# A nanobody against a winged helix-turn-helix regulator

The target is a winged helix-turn-helix transcriptional regulator from Brevibacterium.

Target sequence: MTHPVRTHTHPGTDSHSHGVEESSGSADGLGHVDDLAAIERTAEVFKALATPSRLRILLVLSHGQSTVTNIVDITGLSQPLVSQHLKLLRGLHLVSVQRLGREAIYSLMDDHVAHIILDAMAHTTEPLEG

Starting nanobody, numbered sequentially like the target: QVQLQESGGGLVQAGGSLRLSCAASGRTHYILTMGWFRQAPGKEREFVAAIMTILGPTNYADSVKGRFTISRDNAKNTVYLQMNSLKPEDTAVYYCAALALGGTSGRTLYWGQGTQVTVSS

Modelled complex:
């Protein structure tokens, strides 16, 4: 899967009208609004990560793709709870699902999620060097 | 950058036991899975056993289930393969492997140099 880098090549297109000051939003606020929205989405991700059972599910998926049954077996959580967490995580774009026949196979959306969790765990468990 | 160092190989009689160790060093907190593969002369390298470094589930090749046990110590940097009821068919070079999360470039599989296990009749 190719994820194109969003290149806003400004050299030819942005004649750079700054004339949005009379719009319902402030002209300086457009970039500011985009930053605030990204911050809010990031906060929602951290809220989702703050539940130990969801962290356990995400850690299973950091090792590789998995079915609900396999996640249940590894985590010891109930199947309804695992399914409920996966639905929430999918809605936040933290996991993806591929359906092969009647089976649903879940994966982390990308390795950024794994990095966030592993770095946090390393921070909380590494001895301070001193 | 992960380095793996195996130890514990050797010569043992059929029916005997042997314990392999693999110590990981370097950027070990990114290791997702550690395990063992083996390669007999003239054959392809085959999976033996693996353990997830967090939560701890294990997986085994059918040919070793019930005889081999993979485990990890509290330091989380060393894994062991306890090999019981050894057979001549278990003769191989045993390689430690670690699957680690790389920076932004995905995942990297690291290998040790291997340790010889020879099971005599």
């Amino acid at each position: 899967m190719t994820h194109p880098v969003r290149t806003h090549t400004h050299p030819g297109t942005d004649s750079h009208s700054h004339g949005v000051e009379e719009s319902s939003g402030s002209a300086d606020g457009l970039g500011h609004v985009d930053d605030l929205a990204a911050i809010e989405r990031t906060a929602e991700v951290f809220k989702a990560l703050a539940t130990p059972s969801r962290l356990r599910i995400l850690l299973v998926l950091s090792h590789g793709q998995s079915t609900v049954t396999n996640i249940v077996d590894i985590t010891g959580l109930s199947q309804p709870l695992v399914s409920q967490h996966l639905k929430l995580l999918r809605g936040l774009h933290l996991v993806s699902v591929q359906r092969l026949g009647r089976e649903a196979i879940y994966s982390l959306m990308d390795d950024h999620v794994a990095h966030i969790i592993l770095d946090a765990m390393a921070h909380t468990t590494e001895p301070l060097e001193g | 950058q992960v380095q793996l160092q195996e130890s514990g190989g050797g010569l043992v009689q059929a029916g005997g036991s042997l314990r392999l160790s693999c110590a990981a060093s370097g950027r070990t907190h990114y290791i997702l899975t550690m395990g063992w593969f083996r390669q007999a002369p003239g054959k392809e390298r085959e999976f033996v056993a693996a353990i997830m470094t967090i939560l701890g589930p294990t997986n085994y090749a059918d040919s070793v289930k019930g005889r081999f046990t993979i485990s990890r110590d509290n330091a989380k940097n060393t894994v062991y393969l306890q090999m019981n009821s050894l057979k001549p068919e278990d003769t191989a070079v045993y390689y430690c492997a670690a699957l680690a999360l790389g920076g932004t470039s995905g995942r990297t599989l690291y290998w040790g140099q291997g340790t010889q296990v020879t099971v005599s009749s």

All structures and outcomes here are computed predictions, not laboratory measurements.

## CDR2 and the target's Leu59 and Met121

The first design puts lysine in place of the binder's Ile54, and it outperforms the starting nanobody in silico. Ile54, in CDR2, rests against the target's Leu59 and Met121. Lysine keeps both partners and also reaches Leu118. Although its tip is charged, its long hydrocarbon stem can lie along a nonpolar surface, and that extra reach probably accounts for the gain. This design becomes the template, the best so far, on which further changes are made and judged.

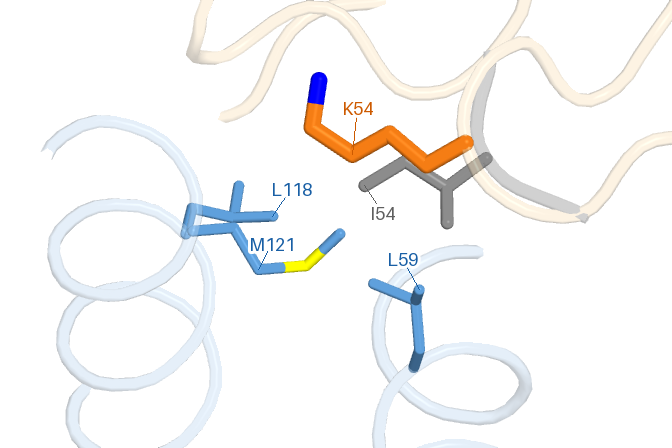
Lysine in place of Ile54 beside the target's Leu59, Leu118 and Met121, with the old side chain gray, the new one orange and target residues blue. Each close-up shows one of several predicted models, with close polar atoms joined by dashes; some don't hold up in repeat predictions, and the text doesn't count them.

## Around the target's His63 and Ile74

With serine in place of Thr33 in CDR1 and leucine in place of Arg107 in CDR3, computed binding goes down sharply, and no reliable complex is predicted. In the template, Thr33 only grazes the target's His63. Arg107 hydrogen-bonds to the backbone of the target's Ser62 and forms a salt bridge with Asp111. Leucine can do neither, which makes it the likelier cause, though the two changes are not tested apart.

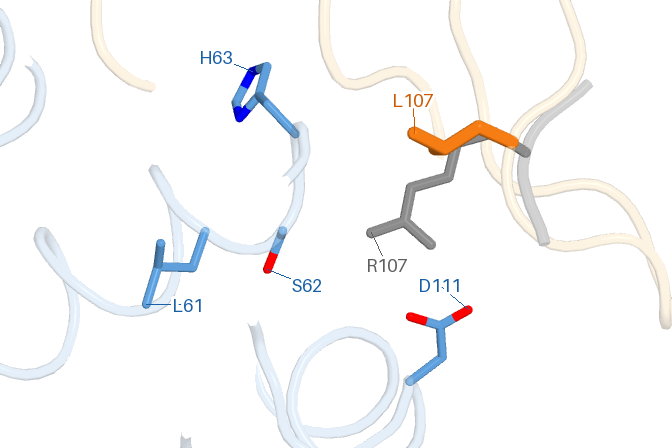
Leucine in place of Arg107, laid onto the template's pose, with the target's Leu61, Ser62, His63 and Asp111.

The next design has tyrosine in place of Met52 in CDR2 and lysine in place of Ser105 in CDR3. It underperforms badly in silico, leaving its position on the target uncertain. Flexible Met52 fits against the target's His63 and Ile74, where a rigid ring may not. Ser105 brushes the target's Asp111 and His115, and lysine adds bulk and charge there. Either change could be responsible.

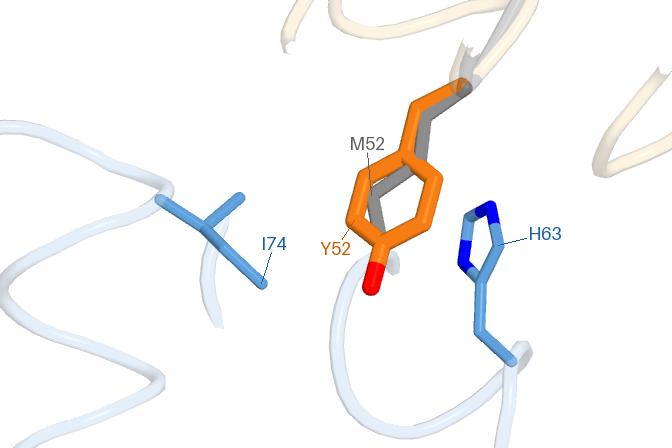
Tyrosine in place of Met52, laid onto the template's pose, with the target's His63 and Ile74.

Glutamine in place of Met52, glycine in place of Lys54 and asparagine in place of Gly102 together send computed binding far down, with no dependable pose. Glutamine brings a polar amide to the target's His63 and Ile74, while glycine removes the stem that covers Leu59, Leu118 and Met121. In CDR3, asparagine may disturb the backbone hydrogen bond from Gly102 to the target's His115. Their separate effects are unknown.

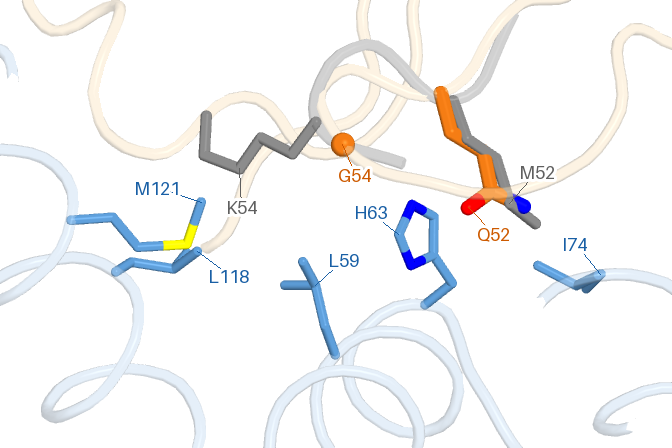
Glycine in place of Lys54 and glutamine in place of Met52, laid onto the template's pose, with the target's Leu59, His63, Ile74, Leu118 and Met121.

A design with valine in place of Thr53, alanine in place of Pro57 and serine in place of Gly103 outperforms the template in silico. The contacts do not readily explain why. Position 53 has no lasting contact with the target before or after. Alanine touches the target's Ile74 more lightly than proline does, and Ser103 merely skims His115, to which the Gly103 backbone is hydrogen-bonded in the template. Elsewhere, the binder's Ser105 settles against the target's Asp111, so the loops may be adjusting as a whole. All three changes pass into the new template.

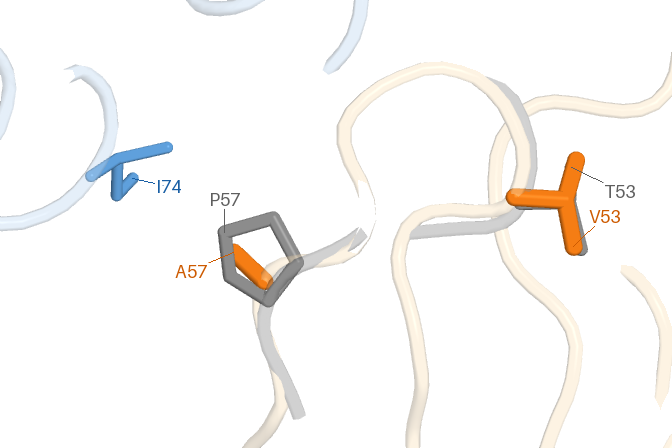
Alanine in place of Pro57 and valine in place of Thr53, with the target's Ile74.

When leucine stands in place of both Thr33 and Arg107, computed binding falls steeply and the predicted complex becomes unreliable. In the current template, Thr33 hydrogen-bonds to the target's His63, and Arg107 still engages the Ser62 backbone and Asp111. Leucine side chains supply none of these polar interactions. Both designs with Leu107 fare poorly, which suggests that arginine matters, but each also alters position 33.

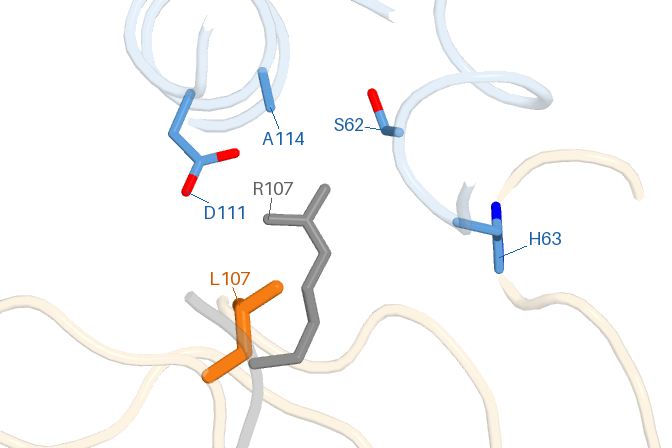
Leucine in place of Arg107, laid onto the template's pose, with the target's Ser62, His63, Asp111 and Ala114.

## Along the target's His115, Leu118 and Asp119

Histidine in place of Arg27 leaves computed binding essentially unchanged. This CDR1 arginine only just reaches the target's His115, and the histidine makes no persistent contact. A residue so peripheral apparently contributes little. The template keeps its arginine.

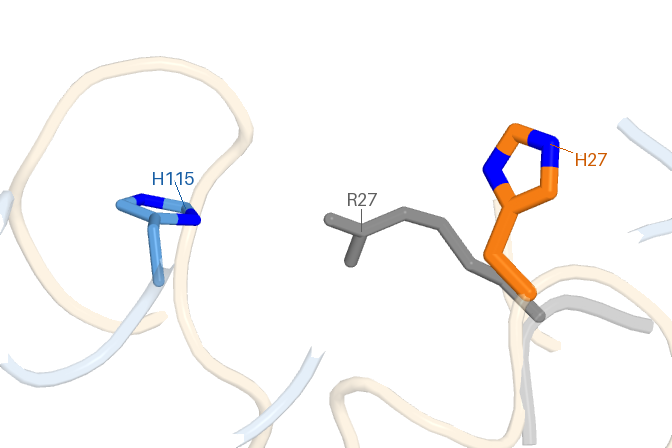
Histidine in place of Arg27, with the target's His115.

Another design combines phenylalanine in place of Tyr30, glutamate in place of Leu55 and valine in place of Gly106. It underperforms by a wide margin in silico and has no trustworthy pose. In CDR1, Tyr30 lies against the target's Leu118 and Asp119 and hydrogen-bonds to the latter, and phenylalanine lacks its hydroxyl. Glutamate brings a charge to where Leu55 meets the target's nonpolar Leu59 and Val60. Valine may strain CDR3 where the Gly106 backbone bonds to the target's Asp111. Any of these could contribute.

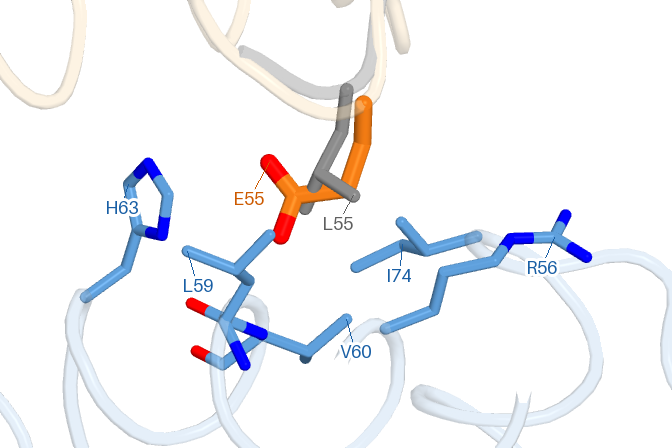
Glutamate in place of Leu55, laid onto the template's pose, with the target's Arg56, Leu59, Val60, His63 and Ile74.

With tyrosine in place of Leu32 and serine in place of Leu101, computed binding drops heavily, and the binder cannot be placed with confidence. Leu32, in CDR1, nestles against the target's Ser62, His63 and Leu118, with a backbone hydrogen bond to His63. Leu101, in CDR3, covers the target's Ala114, His115 and Leu118. Tyrosine may crowd the first site, and serine may leave the second underfilled.

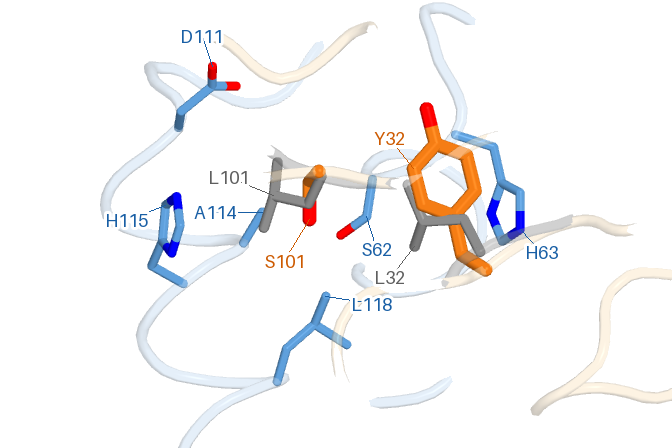
Tyrosine in place of Leu32 and serine in place of Leu101, laid onto the template's pose, with the target's Ser62, His63, Asp111, Ala114, His115 and Leu118.

Leucine in place of Tyr30, paired with serine in place of Gly102, underperforms in silico. Leu30 makes only glancing contact with the target's His115 and Leu118, and it loses tyrosine's hydrogen bond to Asp119, although the binder's His29 now forms one. Ser102 preserves the backbone bond to the target's His115, while the binder's Ser105 slips off Asp111. The poorer packing at position 30 is a plausible cause, but it is not isolated.

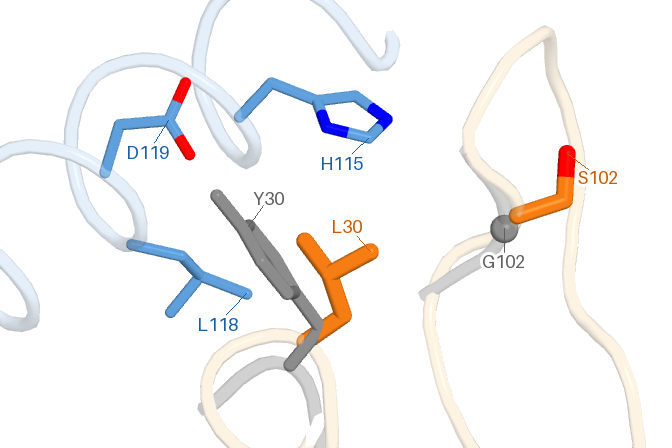
Leucine in place of Tyr30 and serine in place of Gly102, with the target's His115, Leu118 and Asp119.

Computed binding also goes down with glutamine in place of Tyr30 and isoleucine in place of Ser103. Glutamine hydrogen-bonds to the target's His115 but gives up the tyrosine's hold on Leu118 and Asp119. Position 103 has little contact with His115 either way. A new hydrogen bond, it seems, does not make up for a ring that both packs and bonds.

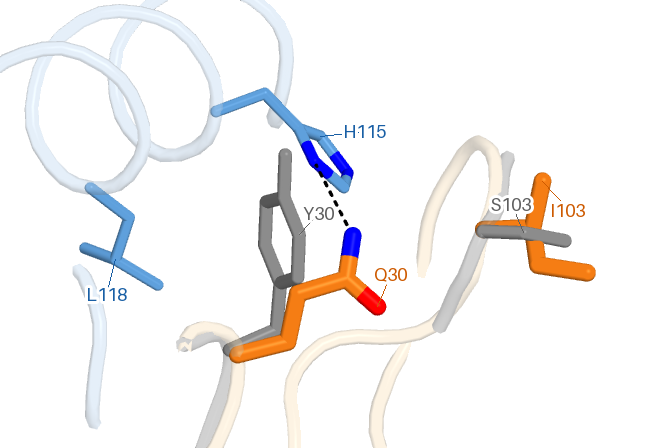
Glutamine in place of Tyr30 and isoleucine in place of Ser103, with the template laid onto the new pose and the target's His115 and Leu118 drawn.

## CDR3 and the flanks of the interface

A design carrying tyrosine in place of Leu101 and glycine in place of Ser105 outperforms the template in silico. Tyr101 retains leucine's contacts with the target's Ala114, His115 and Leu118, extends to Ser62 and Asp111, and hydrogen-bonds to the Ser62 backbone. Gly105 exchanges serine's packing on Asp111 for a backbone bond to His115, which the binder's Gly102 no longer makes. The binder's Arg107 gives up its salt bridge with Asp111 and instead lies against the target's His63, bonding to its backbone. The broader reach of tyrosine and the flexibility of glycine may both help. The pair is carried forward as the template.

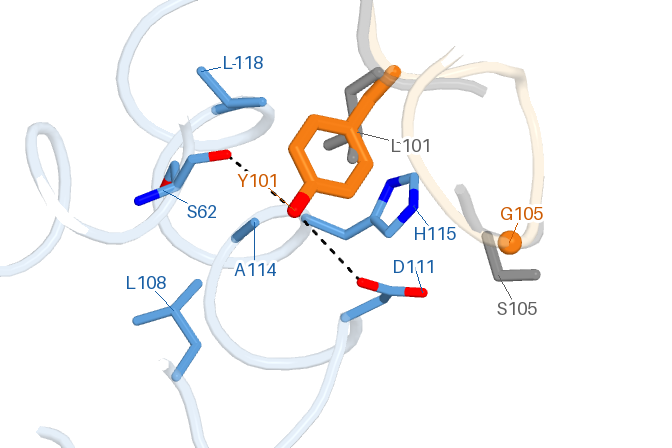
Tyrosine in place of Leu101 and glycine in place of Ser105, with the target's Ser62, Leu108, Asp111, Ala114, His115 and Leu118.

Leucine in place of Ala57, as the only change, brings computed binding down sharply. Both residues pack against the target's Ile74, but with leucine the neighbours shift. The binder's Met52 loses Ile74, Lys54 loses Met121 and Tyr101 no longer packs against Ser62, while Leu55 gains contact with the target's His63. The larger side chain probably wedges CDR2 out of position, so added hydrophobic bulk costs more than it brings.

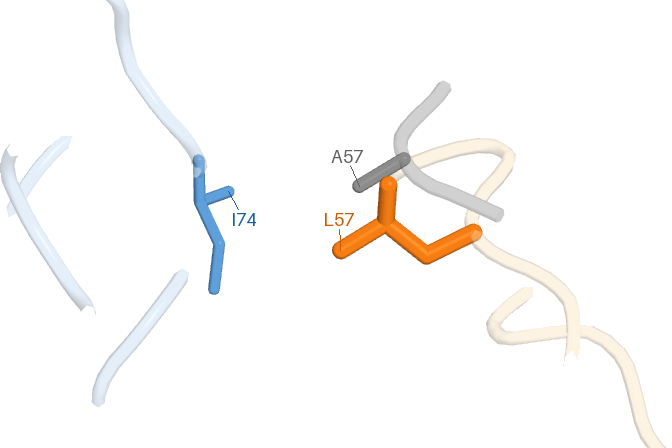
Leucine in place of Ala57, with the target's Ile74.

With glutamate in place of Gly106, the design underperforms in silico. The glycine backbone hydrogen-bonds to the target's Asp111, whereas glutamate finds no stable partner. Nearby, the binder's Tyr101 and Arg107 lose their packing on the target's Ser62 and His63, respectively. Repulsion from Asp111, or the loss of a backbone shape that glycine permits, could explain the decline.

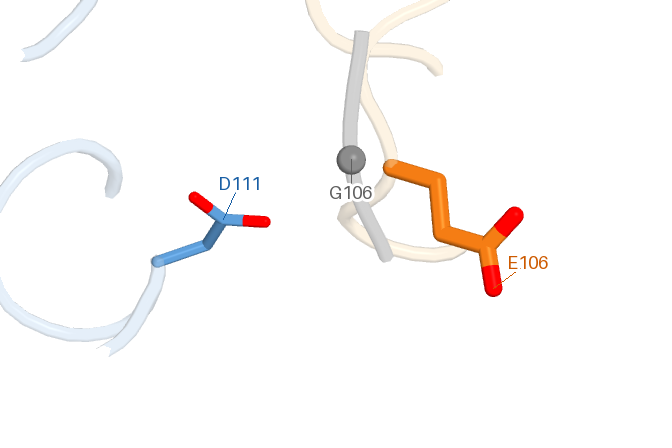
Glutamate in place of Gly106, with the target's Asp111.

Glutamate in place of Tyr30 produces a large fall in computed binding, and no credible pose emerges. The change removes the ring that lies on the target's Leu118 and sets a negative charge beside Asp119, tyrosine's hydrogen-bond partner. Lost packing and repulsion probably act together. Here the loss can be assigned to position 30 alone.

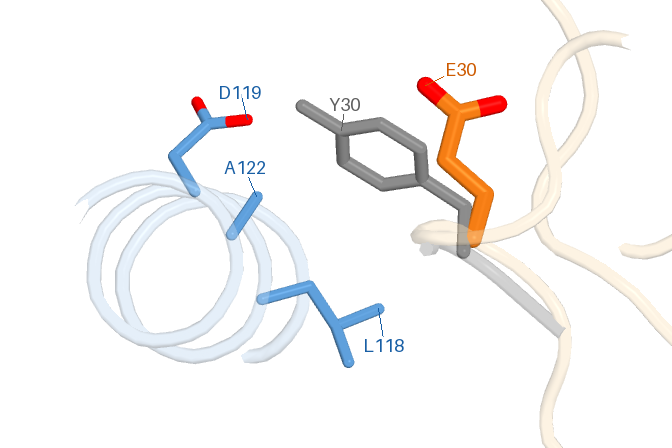
Glutamate in place of Tyr30, laid onto the template's pose, with the target's Leu118, Asp119 and Ala122.

## The whole interface

The best design is the template that introduces Tyr101 and Gly105 and inherits Val53, Lys54, Ala57 and Ser103. It far outperforms the starting nanobody in silico, and its interface is predicted with confidence.

Final sequence: QVQLQESGGGLVQAGGSLRLSCAASGRTHYILTMGWFRQAPGKEREFVAAIMVKLGATNYADSVKGRFTISRDNAKNTVYLQMNSLKPEDTAVYYCAALAYGSTGGRTLYWGQGTQVTVSS

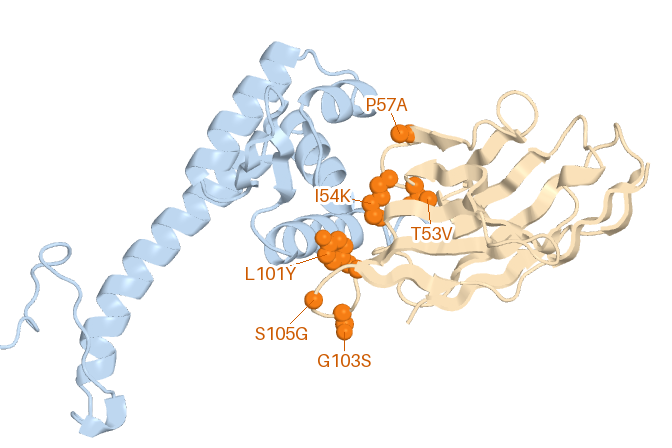
The final complex, with the target pale blue, the binder pale orange and the side chains that differ from the start as orange spheres.

The predictions favor a binder that covers the target's nonpolar helical surfaces and bonds to the polar groups among them. In CDR1, that means tyrosine at 30 for the target's Leu118 and Asp119, and leucine at 32 against Ser62, His63 and Leu118. In CDR2, they favor a long side chain at 54 reaching the target's Leu118 and Met121, and a small one at 57 beside Ile74. Nonpolar Met52 and Leu55 complete the cover of the target's Leu59, Val60, His63 and Ile74.

In CDR3, the favored arrangement has tyrosine at 101 spanning the target's Ser62 to Leu118, and glycines at 105 and 106 bonding through their backbones to His115 and Asp111. Arginine at 107 bonds to the backbone of the target's Ser62 and His63, and its salt bridge appears dispensable. The preferences at binder positions 32, 52, 55, 101, 105 and 107 rest on combined changes and are less certain. The clearest things to avoid, by these predictions, are leucine's bulk at 57 and acidic side chains at 30 or 106, where they face the target's aspartates.